Biochemist: The target is a Deltaproteobacteria bacterium protein containing a peptidase M17 leucyl aminopeptidase N-terminal domain: MTVESENQPPLRNAALRSADEVLLDSELPSLLVCSIFEDQRPLKGVAGALDWRLKGFLSRFVMNGHITGAHDEFVYVPIKHQGDVRHLMLVGLGAERGRRQSEVMLANLAQRVCAMNFKRVAVSRSSFPFLDESRIKKALKGVEVEITQ

The starting binder is an antibody Fv, numbered sequentially along each chain: VH: DVQLQESGPSLVKPSQTLSLTCSVTGDSKRQRLWSWIRKFPGNRLEYMGYVMLSGSTYYNPSLKSRISITRDTSKNQYYLDLNSVTTEDTATYYCANGGFGYWGQGTLVTVSA VL: DIVLTQSPATLSVTPGNSVSLSCRASQSVGFVLHWYQQKSHESPRLLIKFALFRESGIPSRFSGSGSGTDFTLSINSVETEDFGMYFCQQLYSETFTFGGGTKLEIK

What does the site look like?

Structural biologist: It centres on the target helix running from A110 to M116. On one side lie strands carrying F74, Y76, P78 and V85. On the other are loop residues K119 and K141 to V143, with helical A139 nearby. All structures and binding changes here are computed, not measured.

Biochemist: Does heavy-chain R32L with L33G show enhanced predicted affinity over the start?

Structural biologist: No, diminished, so the start remains the working design. The new leucine still rests against target C114, G142 and V143, but cannot make arginine's hydrogen bonds to the F118 and G142 backbone. Glycine gives up most of heavy-chain L33's packing on target C114 and A115, and hydrogen bonds to target Q111 and R112 also disappear. Uncovering the helix may be costly, though neither mutation is isolated.

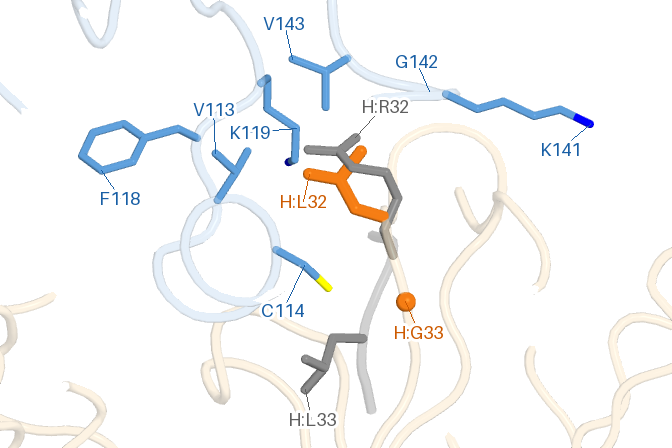
Heavy-chain R32L and L33G near target C114, F118, K119 and G142, with old side chains gray, new ones orange and target residues blue. In every panel, a dashed line is a polar contact in that particular model; the discussion ignores those that don't recur across predictions.

Biochemist: Should I expect heavy-chain L33Y with light-chain F96I to leave binding intact, or change it?

Structural biologist: Expect a large change for the worse. Both original residues touch target A115, and heavy-chain L33 also meets target C114. The mutated antibody cannot be placed reliably, so there are no new contacts to inspect. Enlarging one side chain while shrinking the other may spoil the fit around the helix.

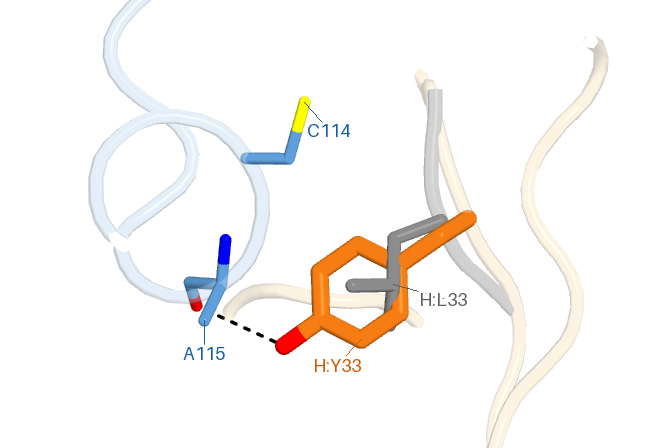
Heavy-chain L33Y beside target C114 and A115.

Biochemist: True or false: heavy-chain R32L with light-chain V32L weakens predicted binding.

Structural biologist: False, it is predicted to strengthen, and this becomes the working design. The longer light-chain leucine keeps valine's contact with target M116 and also reaches Y76. The heavy-chain leucine lies against target C114 and G142, removing a positive charge near target K119. Better hydrophobic coverage and less repulsion may outweigh losing arginine's hydrogen bonds and the one from heavy-chain Y50 to target Q111. R32L's different fate here casts suspicion on its earlier partner, L33G.

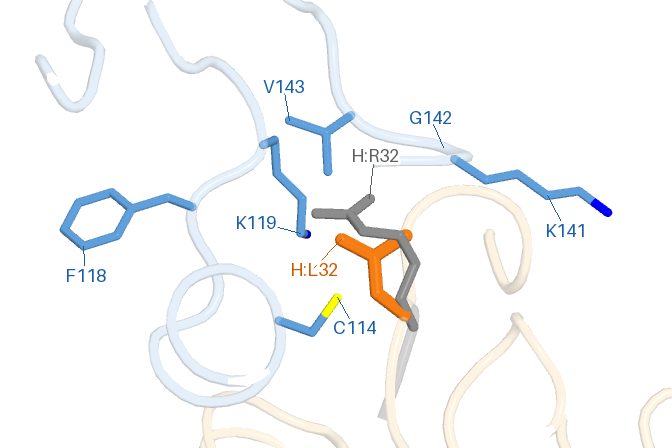
Heavy-chain R32L among target C114, K119, G142 and V143.

Biochemist: Does light-chain L32F with F53Y enhance modelled affinity over the working design?

Structural biologist: No, it is greatly diminished. Phenylalanine adds target V75 and M89 to leucine's Y76 and M116, while tyrosine keeps the old ring's contacts with target P78 and V85. These contacts don't explain the drop, but they show that touching more residues need not help.

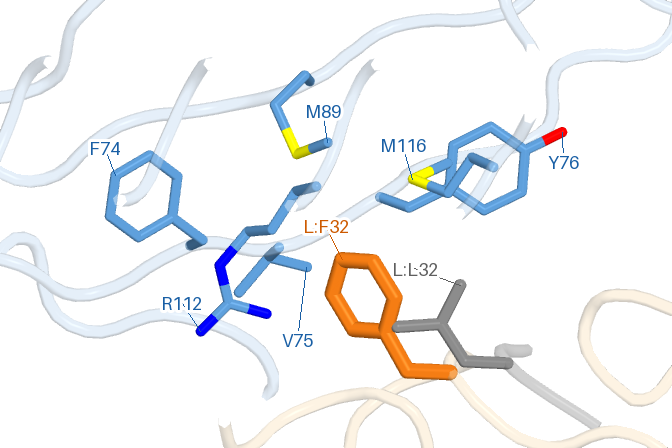
Light-chain L32F with target V75, Y76, M89 and M116.

Biochemist: Would you expect heavy-chain L32E with G98T to alter binding?

Structural biologist: Yes, it is predicted to be much weaker, and no dependable arrangement emerges. Glutamate puts a charge where leucine lay against target C114 and G142. Threonine adds a branched side chain where glycine just grazed target C114, A115 and N117. Charge burial or crowding could be responsible.

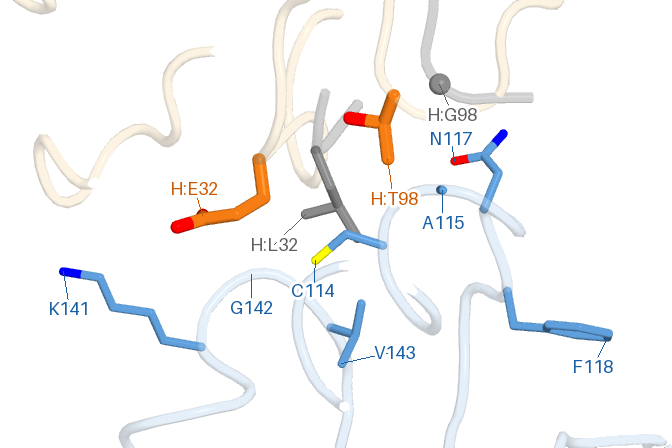
Heavy-chain L32E and G98T near target C114, A115, N117 and G142.

Biochemist: True or false: heavy-chain M52L with light-chain L32W makes a weaker predicted binder.

Structural biologist: True, far weaker. Methionine spans target A110, Q111 and C114, whereas the shorter, branched leucine reaches only C114. Tryptophan keeps target Y76 and M116, adds M89 and R112, and hydrogen-bonds to the F74 backbone. Lost helix packing may matter. Both aromatic replacements at light-chain 32 also accompany large losses, suggesting a size limit, though neither comes alone.

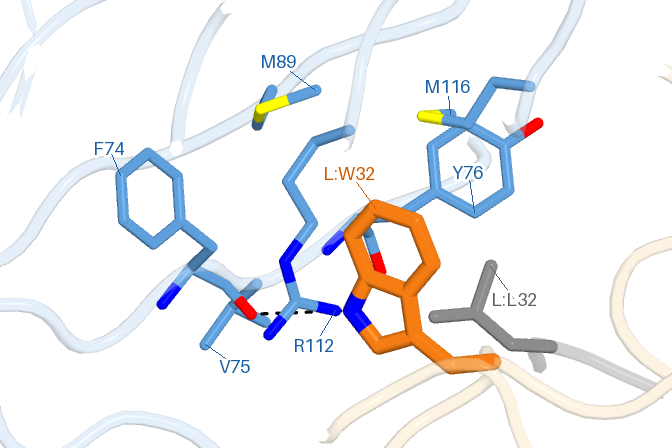
Light-chain L32W with target F74, Y76, M89, R112 and M116.

Biochemist: Does heavy-chain S54N with light-chain E94N show enhanced computed affinity?

Structural biologist: Yes, enhanced, and both mutations join the working design. The heavy-chain serine had no consistent partner, but asparagine hydrogen-bonds to the backbone of target A139. The light-chain asparagine keeps glutamate's packing against target Q111 and adds a hydrogen bond to it. Neutral amides can both donate and accept such bonds, which probably suits these spots. Either mutation, or both, could supply the gain.

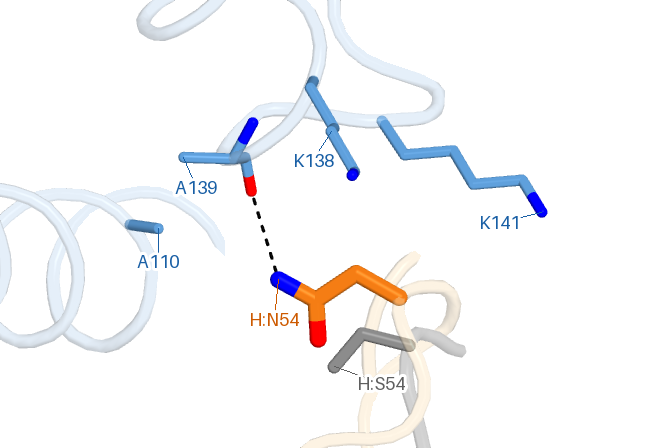
Heavy-chain S54N near target A110, K138, A139 and K141.

Biochemist: Should I expect heavy-chain L53E with light-chain Y92Q to preserve binding, or change it?

Structural biologist: Expect a change for the worse. Glutamate loses leucine's contact with target K141 and forms no lasting salt bridge to it. Glutamine retains tyrosine's backbone hydrogen bond to target R112 and adds a bond to the F74 backbone. However, heavy-chain G99 loses its bond to target A115, and light-chain N94 its packing on target Q111. Those indirect losses may outweigh the addition.

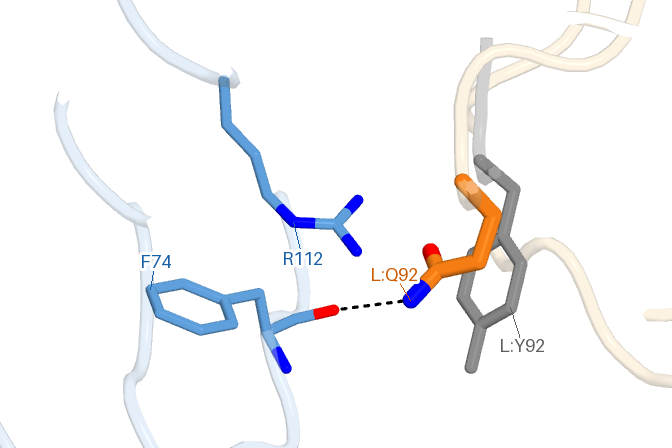
Light-chain Y92Q beside target F74 and R112.

Biochemist: True or false: heavy-chain R30S with L53A lowers predicted affinity.

Structural biologist: True, it falls. Serine keeps arginine's hydrogen bond to target K119, since that uses the antibody's backbone. Alanine lacks leucine's reach to target K141. That is the visible loss, but it doesn't establish which mutation is responsible.

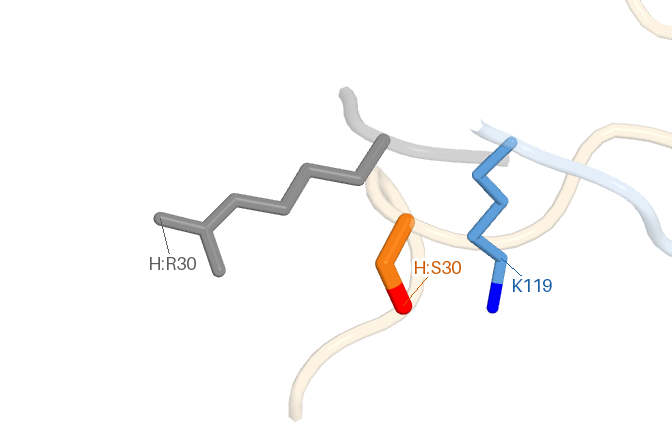
Heavy-chain R30S beside target K119.

Biochemist: Does heavy-chain L53A with light-chain F31L improve on the working design's predicted affinity?

Structural biologist: No, it is comparable, so neither mutation is kept. Alanine only brushes target K141, and the light-chain leucine retains target P78 but loses phenylalanine's contact with Y76. The hydrogen bond from light-chain N94 to target Q111 goes too. Because L53A is tolerated here, the previous loss may owe something to heavy-chain R30S.

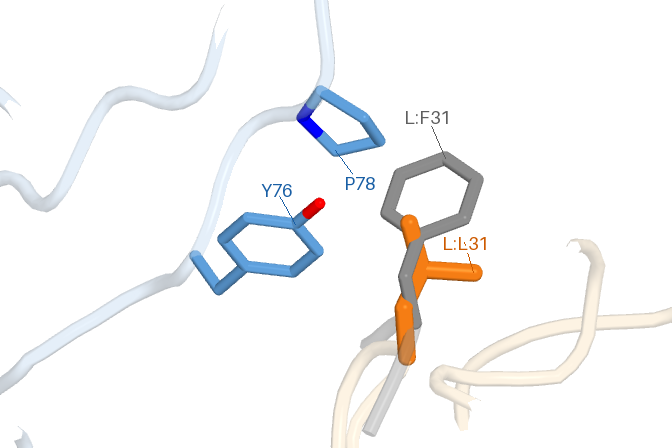
Light-chain F31L with target Y76 and P78.

Biochemist: Should I expect binding to hold steady or shift with heavy-chain N54M and G99R?

Structural biologist: Predicted binding falls sharply, with no trustworthy placement on the target. Methionine cannot replace asparagine's side-chain hydrogen bond to target A139. Heavy-chain G99 bonds backbone to backbone with target A115, an approach that may be too close to accommodate arginine.

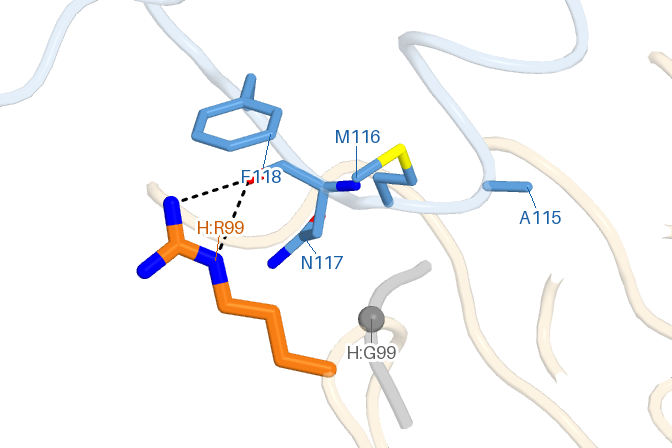
Heavy-chain G99R near target A115, M116, N117 and F118.

Biochemist: True or false: heavy-chain Y50F with light-chain F50L weakens modelled binding.

Structural biologist: True, and greatly. The heavy-chain ring still meets target Q111 without its hydroxyl. The light-chain leucine keeps target Y76 and M116 but misses F118, which phenylalanine reached. Contacts elsewhere with target K119, C114 and Q111 also drop away. The light-chain ring may help seat the whole antibody, although the missing hydroxyl could contribute.

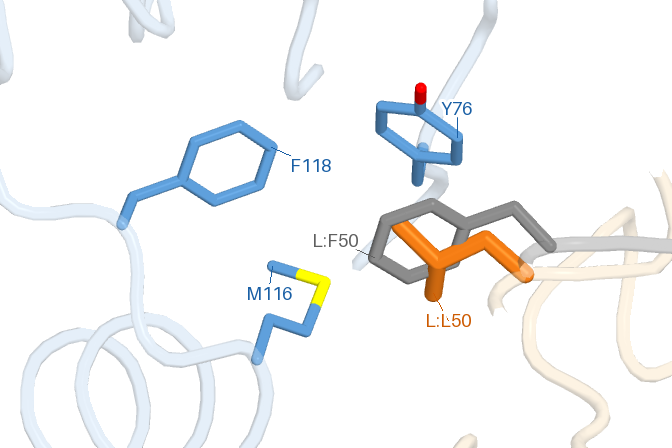
Light-chain F50L with target Y76, M116 and F118.

Biochemist: Does heavy-chain N54E with G99R enhance predicted affinity?

Structural biologist: No, it is severely diminished, and the complex is too uncertain to interpret. The original residues bond to the backbone of target A139 and A115, and charged glutamate lacks asparagine's donor group. G99R is the shared suspect in two large losses, but both designs also remove heavy-chain N54.

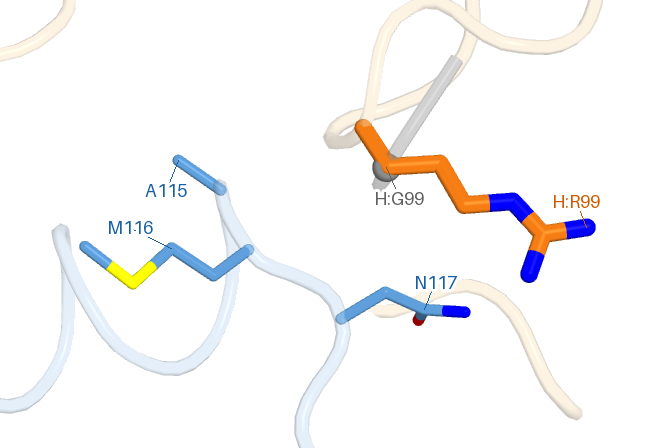
Heavy-chain G99R beside target A115, M116 and N117.

Biochemist: Should I expect light-chain F53M with Y92V to leave binding intact, or change it?

Structural biologist: Expect it to stay roughly intact, and the working design stands. Methionine keeps phenylalanine's contact with target V85 and trades P78 for H87. Valine preserves the backbone hydrogen bond to target R112, which evidently doesn't require tyrosine.

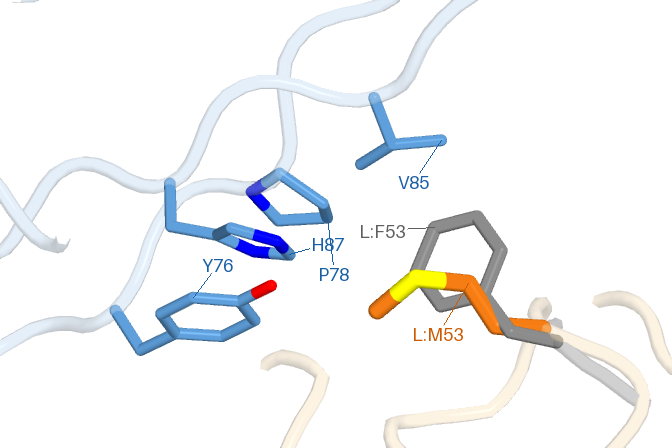
Light-chain F53M among target Y76, P78, V85 and H87.

Biochemist: Which design is best overall?

Structural biologist: The one carrying heavy-chain R32L and S54N with light-chain V32L and E94N. Its interface is confidently modelled, and its predicted binding is far better than the start's: VH: DVQLQESGPSLVKPSQTLSLTCSVTGDSKRQLLWSWIRKFPGNRLEYMGYVMLNGSTYYNPSLKSRISITRDTSKNQYYLDLNSVTTEDTATYYCANGGFGYWGQGTLVTVSA VL: DIVLTQSPATLSVTPGNSVSLSCRASQSVGFLLHWYQQKSHESPRLLIKFALFRESGIPSRFSGSGSGTDFTLSINSVETEDFGMYFCQQLYSNTFTFGGGTKLEIK

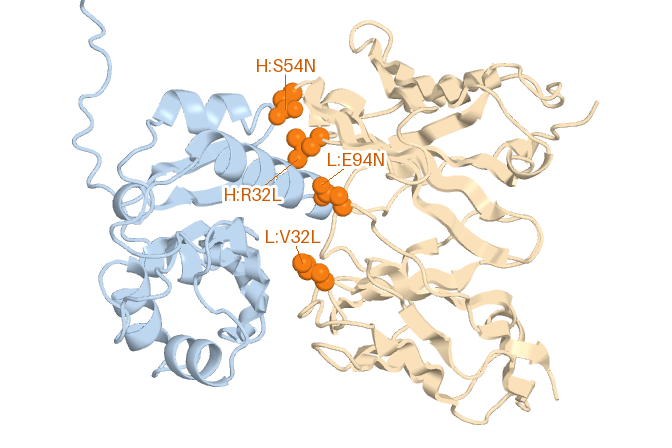
The final complex, with the target pale blue, the binder pale orange and side chains that differ from the start as orange spheres.

Biochemist: So what does this target want from a binder?

Structural biologist: The predictions favor closely fitted hydrophobic side chains around target C114 and A115: leucines at heavy-chain 32 and 33, methionine at heavy-chain 52 and phenylalanine at light-chain 96. Over target Y76 and M116, they favor leucine at light-chain 32 and phenylalanine at light-chain 50. Asparagines at heavy-chain 54 and light-chain 94 supply hydrogen bonds to target A139 and Q111, while glycines at heavy-chain 98 and 99 probably allow a close approach. Light-chain 31, 53 and 92 appear more forgiving.

The predictions discourage aromatics at light-chain 32, charge at heavy-chain 32, drastic size changes at heavy-chain 33 and bulk in place of those glycines. Since every mutation comes paired with another, each of these preferences remains an inference.